Biochemist: The target is a bacterial YbhB/YbcL family Raf kinase inhibitor-like protein: MQTIPIEHRHTDVGGKNQSPPLQWTDPPGPTKTFALVCVDPDAPGGDFVHWVVYNLPAETRRLDGGLSREPTLANGSSQGKNDFDQIGYDGPAPPPGKPHHYIFRLYALDTKLNLPAEATREQLEKAMQGHIVGQAELVGVYEHKE

The starting design is a 76-residue minibinder: QDEEGEMYLIGLKLSDDESYAVAFFQDEDGELIPLIISPFNWNGEPPEYLEEDEMEEFVEENREELLEAVREFEAQ

Computed backbone of the complex, before any changes:
């Protein structure tokens, strides 16, 4: 079984902890910003959040790999707090034995969100209510074999 | 130590009506190794994932498009 490569795994499993590059297709016409949440729904306690990004500009179609862990990115977007209690992306570090899905959910939104940097996934989802004009996902898989 | 390469998460447009979410990496030999492939759209419905044989066929049929997407990251 093929899995997420070492560049993007958490350092706890020997990885380099780098965010992956992403690219997406044109969103619905009214889109003003995007949000992105990476979640592992297969974690023992349920949904485990690996990455929160919001207020990506409307023209955004891709994110380069290895983004900084700053609360505010160069393009003016914000990064929130993940379930490692850190800002930005933290890669897979599941218990051994089973593959886990890492779902990168993209939200196309009709507004810029009035949220401070370092918002949680829960705060982001509340702010997005009524503003989602499109939703898509990109999915990776990792199994810790050791 | 044994799975090296950059992972790409690509919404790949094949036609006006057909796009796919493609998670893959390129190994040290340049081969494209799929992880998960599913239909990509903005409608919010859960996608149906391709089976392993279907993913292998997808990558072979769309190799040039996937390599072009990789090159666009490298050129930018």
């Amino acid at each position: 079984m093929q899995t997420i490569p070492i560049e993007h795994r958490h350092t706890d499993v020997g990885g380099k902890n780098q965010s992956p590059p992403l690219q997406w297709t044109d969103p619905p016409g009214p889109t003003k910003t995007f949000a992105l949440v990476c979640v592992d729904p297969d974690a023992p306690g349920g949904d485990f959040v690996h990455w929160v990004v919001y207020n990506l500009p409307a023209e955004t179609r891709r994110l380069d790999g290895g983004l900084s862990r700053e609360p505010t990115l160069a393009n003016g977007s914000s990064q929130g707090k993940n379930d490692f209690d850190q800002i930005g992306y933290d890669g897979p570090a599941p218990p051994p034995g089973k593959p886990h899905h890492y779902i990168f959910r993209l939200y196309a939104l009709d507004t810029k969100l009035n949220l401070p940097a370092e918002a949680t996934r829960e705060q982001l989802e509340k702010a997005m209510q009524g503003h989602i004009v499109g939703q898509a996902e990109l999915v990776g898989v990792y199994e810790h074999k050791e | 130590q044994d799975e090296e390469g950059e992972m790409y998460l690509i919404g790949l447009k094949l036609s006006d009506d057909e796009s796919y979410a493609v998670a893959f990496f390129q190994d040290e030999d340049g081969e494209l190794i799929p992880l998960i492939i599913s239909p990509f759209n903005w409608n919010g419905e859960p996608p149906e994932y391709l089976e392993e044989d279907e993913m292998e066929e997808f990558v072979e049929e769309n190799r040039e498009e996937l390599l072009e997407a990789v090159r666009e990251f490298e050129a930018q």

Where do they meet?

Structural biologist: The binder's first strand pairs with target Pro21 and Gln23. Its loops reach the target's N-terminal segment and the strand from Gly134 to Val141. All structures and binding effects here are inferred by computation, not observed.

Biochemist: Binder Phe25, in the second strand, rests on target Pro5. Would a Phe25Lys mutant bind less well?

Structural biologist: Yes, far less well, by prediction. Lysine still reaches Pro5, but binder Leu35 loses target Ile4, and binder Glu3 its salt bridge to target Arg9. These shifts don't clearly explain the size of the drop.

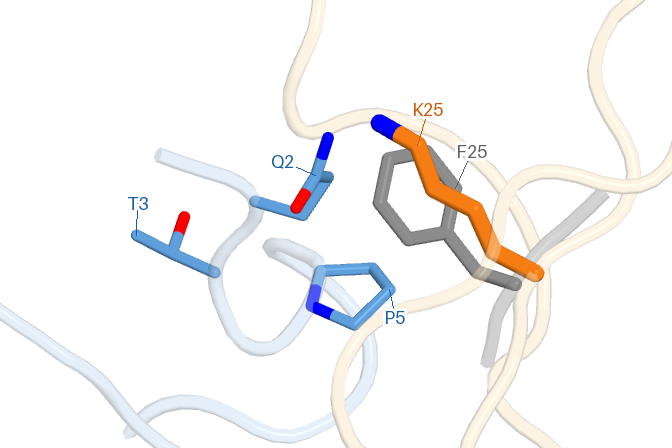
Phe25Lys beside target Gln2, Thr3 and Pro5, with the old side chain gray, the new one orange and the target blue. The close-ups each come from a single predicted structure, whose polar contacts are dashed; the discussion ignores those that don't recur across predictions.

Biochemist: Ala21 sits against target Leu138, helix residue Glu52 has no lasting contact, and Ala69 grazes target Gln23. Is Ala21Leu with Glu52Gln and Ala69Met better, worse or the same?

Structural biologist: Far worse in the prediction, with no reliable placement. Leucine may crowd Leu138, but the swaps can't be separated.

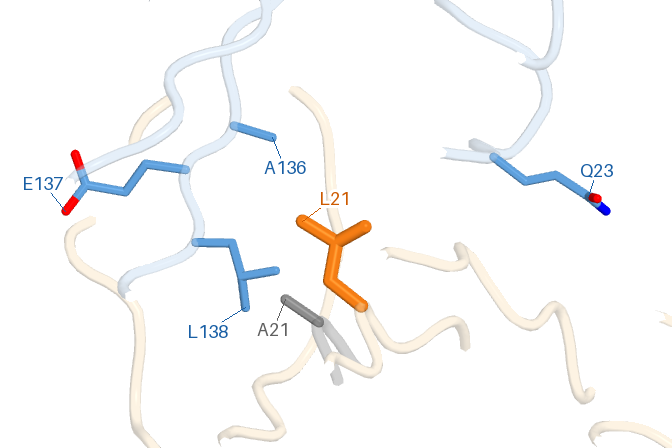
Ala21Leu with target Gln23, Ala136, Glu137 and Leu138.

Biochemist: Ser19, in the second strand, just brushes target Thr25. Tell me what Ser19Thr does to affinity.

Structural biologist: It lowers predicted affinity sharply. Threonine also only brushes Thr25, but binder Phe40 and Trp42 lose their hold on that residue. The added methyl may displace their loop.

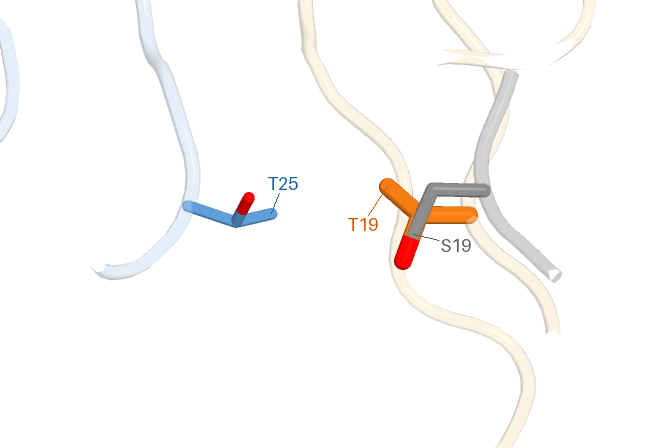
Ser19Thr beside target Thr25.

Biochemist: Phe40 lies against target Thr25, Ala136 and Leu138. Helix residue Phe73 covers target Pro21 to Gln23 and Arg62, which Gln76 skims. Would Phe40Tyr, Phe73Met and Gln76Ile disrupt binding?

Structural biologist: No, predicted binding is about the same, and the starting design remains the incumbent. Tyrosine keeps the ring's contacts, methionine keeps all but Arg62, and isoleucine makes nothing lasting. Binder Glu3 loses its salt bridge here too, so that loss needn't be costly.

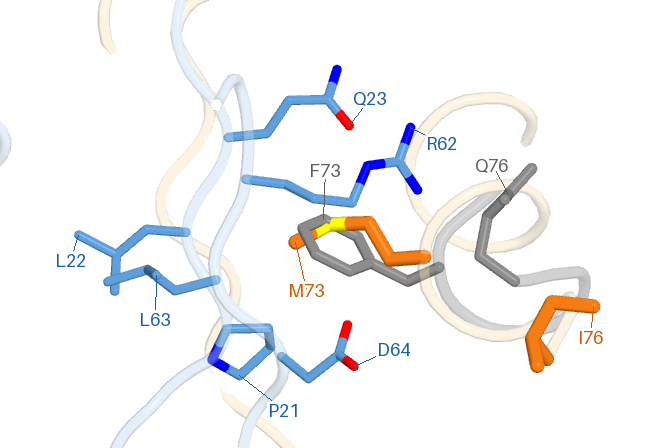
Phe73Met and Gln76Ile near target Pro21, Leu22, Gln23 and Arg62.

Biochemist: Would Phe40Val, on that same patch around target Leu138, bind less well?

Structural biologist: Yes, predicted binding falls steeply and the pose becomes uncertain. Valine is probably too short to cover what either aromatic ring covers.

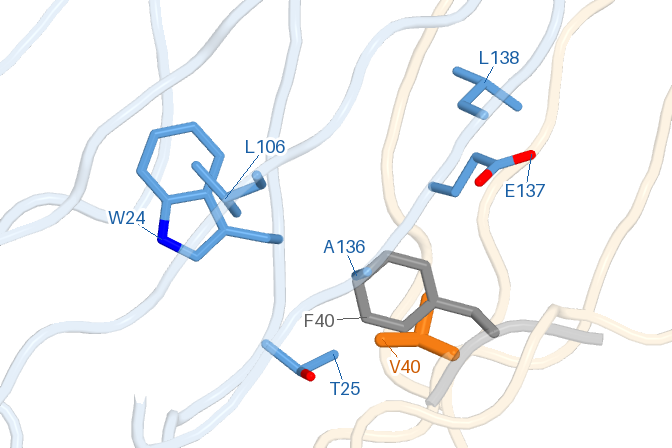
Phe40Val with target Trp24, Thr25, Ala136 and Leu138.

Biochemist: Loop residue Trp42 nestles among target Trp24, Pro27, Pro28, Phe34, Leu106 and Ala108, hydrogen bonding to Thr25 and the backbones of Asp26 and Gln135. How does Trp42Phe compare?

Structural biologist: It is predicted to be far worse, with no trustworthy pose. Phenylalanine is smaller and lacks the indole NH, so it probably sacrifices both filling and hydrogen bonding.

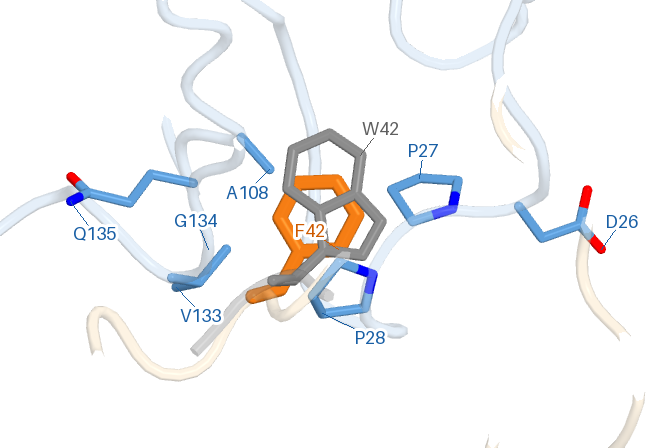
Trp42Phe among target Asp26, Pro27, Pro28, Ala108 and Gln135.

Biochemist: Loop residue Met7 touches target Ile4, Pro5, His8 and Pro20. What does Met7Trp do to affinity?

Structural biologist: It lowers it, in the model. Tryptophan keeps Pro20 but turns toward target Pro92 and Phe104, and the backbone hydrogen bond to His8 disappears. The rigid ring seems to suit the target's N-terminal segment less well than flexible methionine.

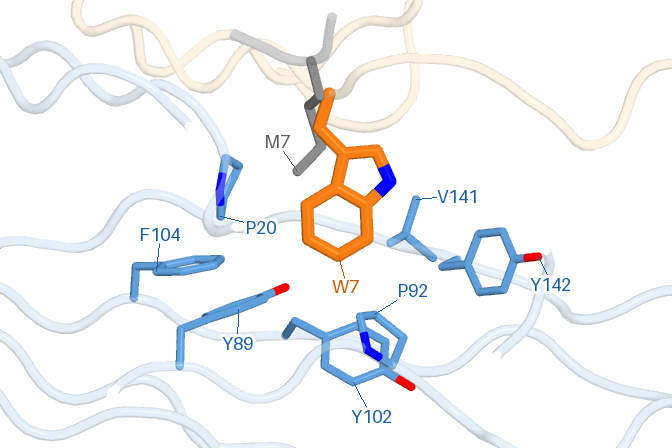
Met7Trp with target Pro20, Pro92 and Phe104.

Biochemist: Gly11, in the first strand, pairs its backbone with target Gln23. Would Gly11Ala disrupt binding?

Structural biologist: No, it enhances predicted binding, and this mutant becomes the incumbent. The pairing survives and the new methyl meets target Trp24. It likely fills a small gap, and may also stiffen the strand.

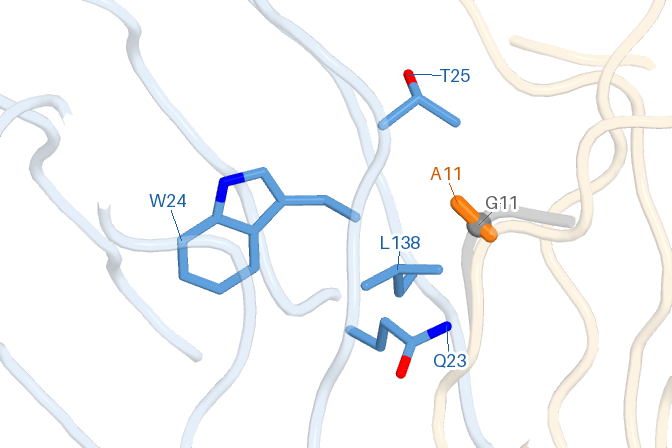
Gly11Ala beside target Gln23, Trp24, Thr25 and Leu138.

Biochemist: Phe25 touches target Pro5. In the third strand, Ile33 touches target Gln2, and Leu35 spans Gln2 to Ile4. Would Phe25Lys, Ile33Phe and Leu35Ser bind less well than the incumbent?

Structural biologist: Yes, far less well, with no dependable pose predicted. Changing these neighbours together may unsettle the sheet, though no contacts are available to show it.

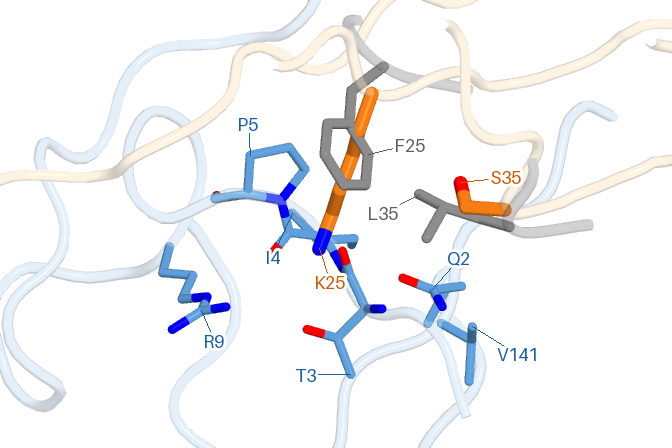
Leu35Ser and Phe25Lys laid onto the earlier design's pose, near target Gln2 to Pro5.

Biochemist: Ser19 skims target Thr25, Ala21 meets target Leu138, and Glu72 has a backbone hydrogen bond with target Arg62. Better, worse or the same with Ser19Asn, Ala21Lys and Glu72Asp?

Structural biologist: Far worse, and the prediction can't settle the binder in place. Positions 19 and 21 both grow again, so crowding is plausible, but no swap is isolated.

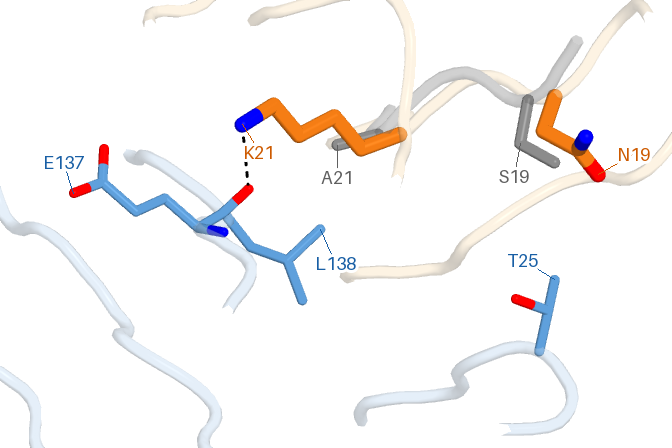
Ala21Lys and Ser19Asn near target Thr25, Glu137 and Leu138.

Biochemist: Phe25 rests on target Pro5, while Gln26 and helix residue Val59 make no steady target contact. Tell me what Phe25Lys, Gln26Val and Val59Ile do to affinity.

Structural biologist: They raise predicted affinity, and all join Ala11 in the incumbent. Lysine keeps Pro5 and the others stay off the target, so contacts don't explain it. Lys25 fared badly before; perhaps strand-favoring valine and bulkier isoleucine steady the fold enough to accommodate it.

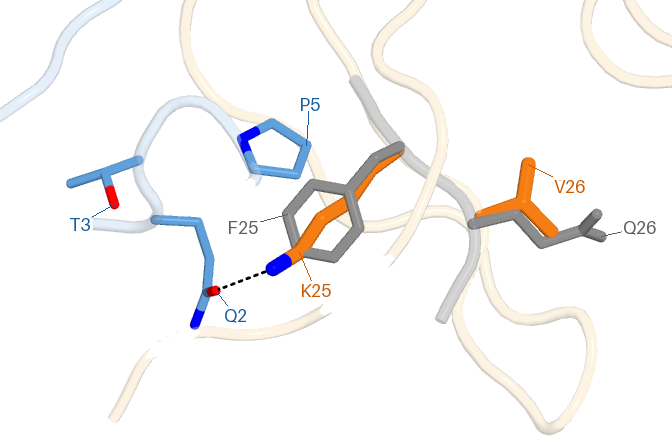
Phe25Lys and Gln26Val near target Gln2, Thr3 and Pro5.

Biochemist: In the loops, Glu6 touches target His8 and Pro21, and Tyr49 target His101 and Val139. Ala69 grazes target Gln23 and Arg62. Would Glu6Gln, Tyr49Asp and Ala69Met disrupt binding?

Structural biologist: Yes, severely, by prediction, leaving the pose unresolved. Aspartate would cover Val139 poorly, but Ala69Met also appeared in an earlier losing mutant, so the cause stays open.

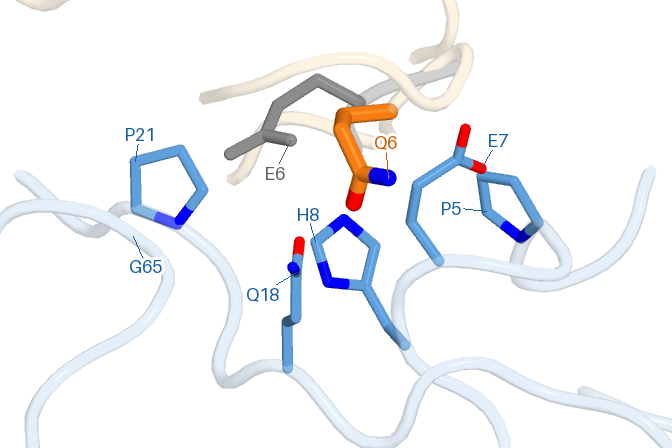
Glu6Gln laid onto the earlier design's pose, near target Glu7, His8 and Pro21.

Biochemist: Ile33 touches target Gln2, Leu35 spans target Gln2 to Ile4, and helix residue Glu65 has no steady partner. Would Ile33Phe, Leu35Ser and Glu65Ala bind less well?

Structural biologist: No, they are predicted to bind better, and all enter the incumbent. Phenylalanine stays on Gln2, and serine hydrogen bonds to its backbone. Binder Asp2 and Met7 also gain contact with Gln2, though Met7 leaves target Pro20. The target's N-terminus seems better held. Phe33 and Ser35 lost earlier without Val26, Ile59 and Ala65, so context appears to matter.

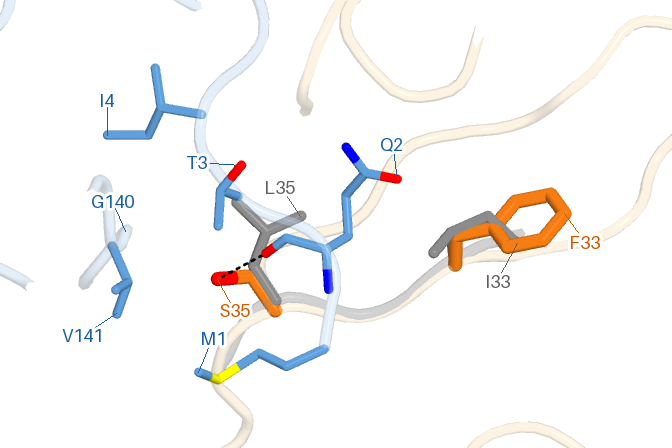
Leu35Ser and Ile33Phe with target Met1 to Ile4.

Biochemist: Loop residue Glu3 pairs with and leans on target Ile6, and forms a salt bridge with target Arg9. Is Glu3Arg better, worse or the same?

Structural biologist: Far worse, with no convincing pose computed. Putting a positive charge beside Arg9 probably costs more than merely losing the bridge.

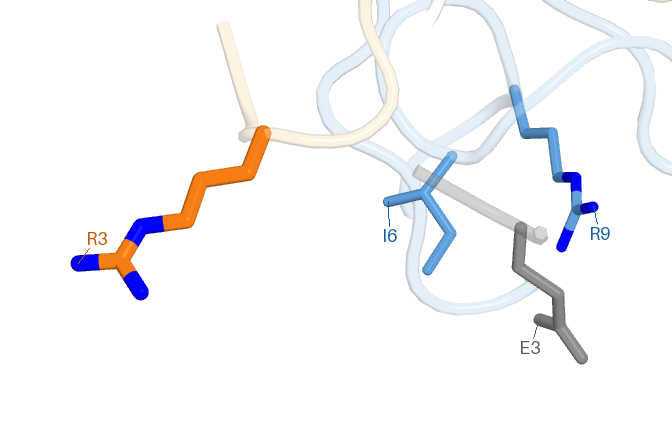
Glu3Arg laid onto the earlier design's pose, beside target Ile6 and Arg9.

Biochemist: Asp2 and Ser35 hydrogen bond with target Gln2, and Ile10 lies against target Gln23. What do Asp2Leu, Ile10Asn and Ser35Ala do to affinity?

Structural biologist: Predicted affinity drops steeply, and the placement is unreliable. Alanine lacks serine's hydroxyl and asparagine may weaken the pairing strand, but their shares are unknown.

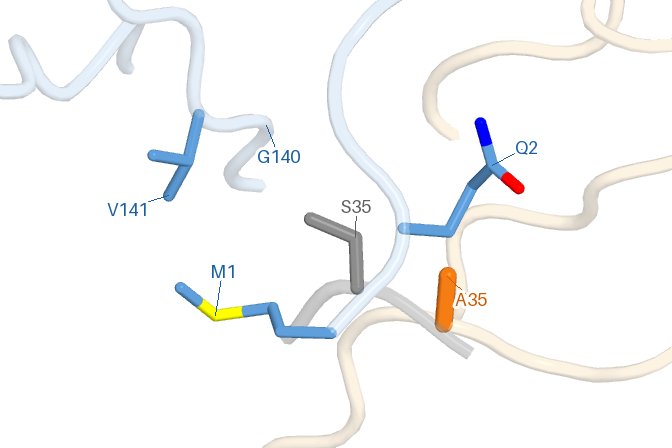
Ser35Ala laid onto the earlier design's pose, near target Met1, Gln2 and Val141.

Biochemist: Phe40 now touches target Trp24, Thr25, Leu106 and Ala136 to Leu138. Would Phe40Met disrupt binding?

Structural biologist: Yes, greatly, in the model. Methionine keeps only Ala136. Alongside valine and tyrosine, this suggests the patch needs a broad aromatic face, beyond simple hydrophobicity.

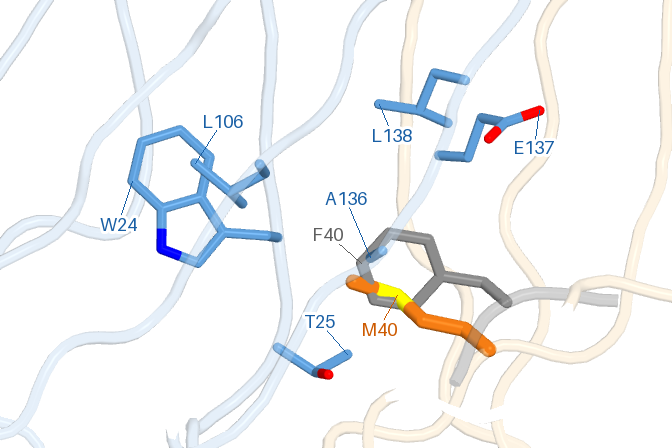
Phe40Met with target Trp24, Leu106, Ala136 and Leu138.

Biochemist: Trp42 fills its pocket, Gly44 pairs with target Gln135, and Glu72 now forms a salt bridge with target Arg62. Would Trp42Met, Gly44Asn and Glu72Trp bind less well?

Structural biologist: Yes, far less well, and no firm pose is predicted. Losing the indole is the likeliest cause, given Trp42Phe, though the lost acid and altered loop could contribute.

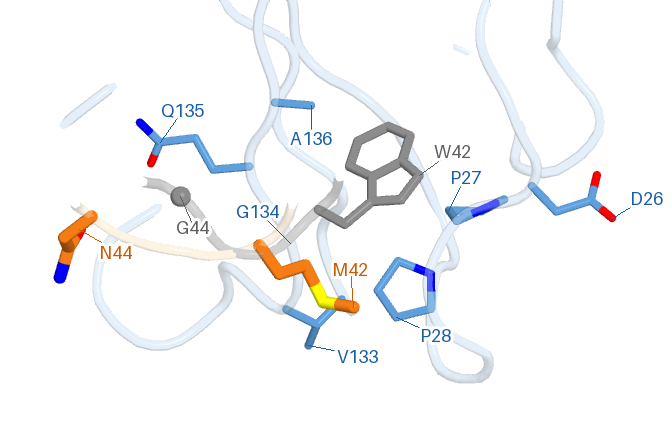
Trp42Met and Gly44Asn laid onto the earlier design's pose, near target Pro27, Pro28 and Gln135.

Biochemist: Glu6 touches target His8 and Pro21, Met7 lines target Gln2 to Pro5, and Lys13 grazes target Thr25. How do Glu6Asp, Met7Asp and Lys13Pro compare?

Structural biologist: Far worse by prediction, with the binder's position in doubt. Asp7 would put charge against nonpolar residues, and proline could break the first strand. Either might suffice.

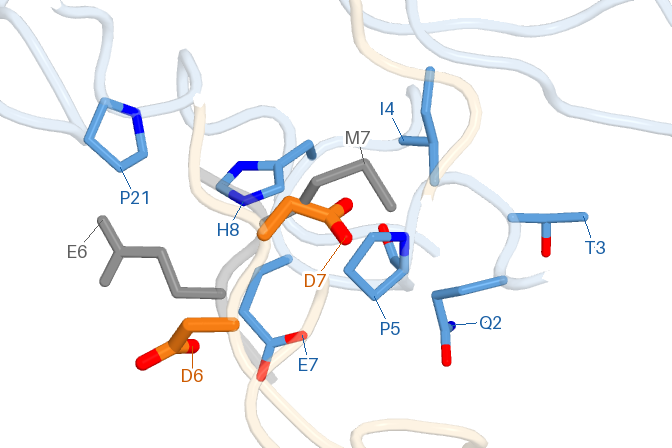
Met7Asp and Glu6Asp laid onto the earlier design's pose, near target Ile4, Pro5, His8 and Pro21.

Biochemist: Glu4 skims target Pro5 to Glu7, Ser35 hydrogen bonds to target Gln2, and Ile36 touches target Val139 and Val141. Tell me what Glu4Lys, Ser35Leu and Ile36Asn do to affinity.

Structural biologist: They lower predicted affinity. Lysine remains peripheral. Leucine regains Gln2 to Ile4, but the hydrogen bonds from binder positions 2 and 35 to Gln2 vanish. Asparagine still meets both valines, probably a poor match for a polar amide. The effects can't be separated.

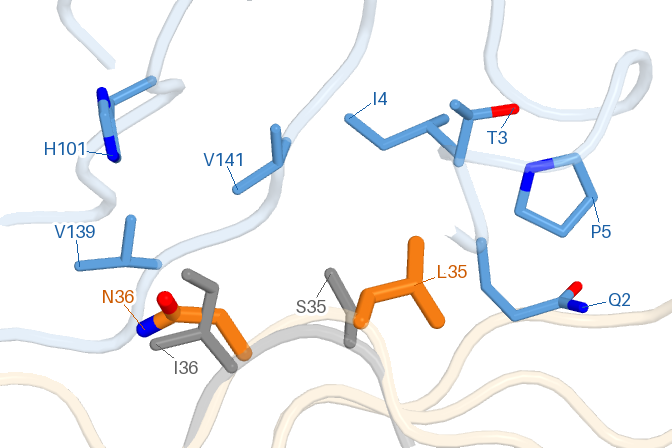
Ser35Leu and Ile36Asn with target Gln2, Ile4, Val139 and Val141.

Biochemist: Which design comes out best?

Structural biologist: The incumbent, carrying Gly11Ala, Phe25Lys, Gln26Val, Ile33Phe, Leu35Ser, Val59Ile and Glu65Ala. It is predicted to bind far better than the start, with a confidently modelled interface.

Its sequence is: QDEEGEMYLIALKLSDDESYAVAFKVDEDGELFPSIISPFNWNGEPPEYLEEDEMEEFIEENREALLEAVREFEAQ

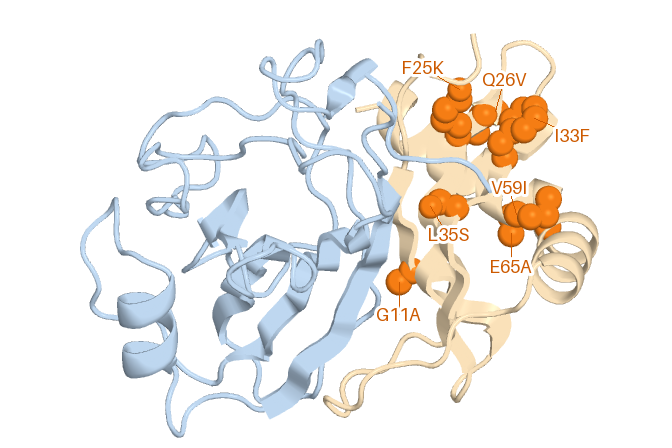
The final complex, target pale blue and binder pale orange, with side chains that differ from the start as orange spheres.

Biochemist: So what does this target want from a binder?

Structural biologist: The predictions favor Trp42 in the pocket by target Pro27 and Pro28, and an aromatic ring at binder position 40 over target Leu138. They favor a strand paired with target Pro21 and Gln23, with Ala11 reaching target Trp24. Along the target's N-terminal segment, they favor flexible, nonpolar Met7 and acidic Glu3.

Less certainly, since these changed in groups, they favor a small Ala21 and nonpolar cover for target Val139 from Ile36 and Tyr49. Lys25, Phe33 and Ser35 are favored only alongside the other retained swaps.

They argue against shrinking Trp42, removing the ring at 40, enlarging Ser19, putting tryptophan at 7, or facing target Arg9 with a positive charge.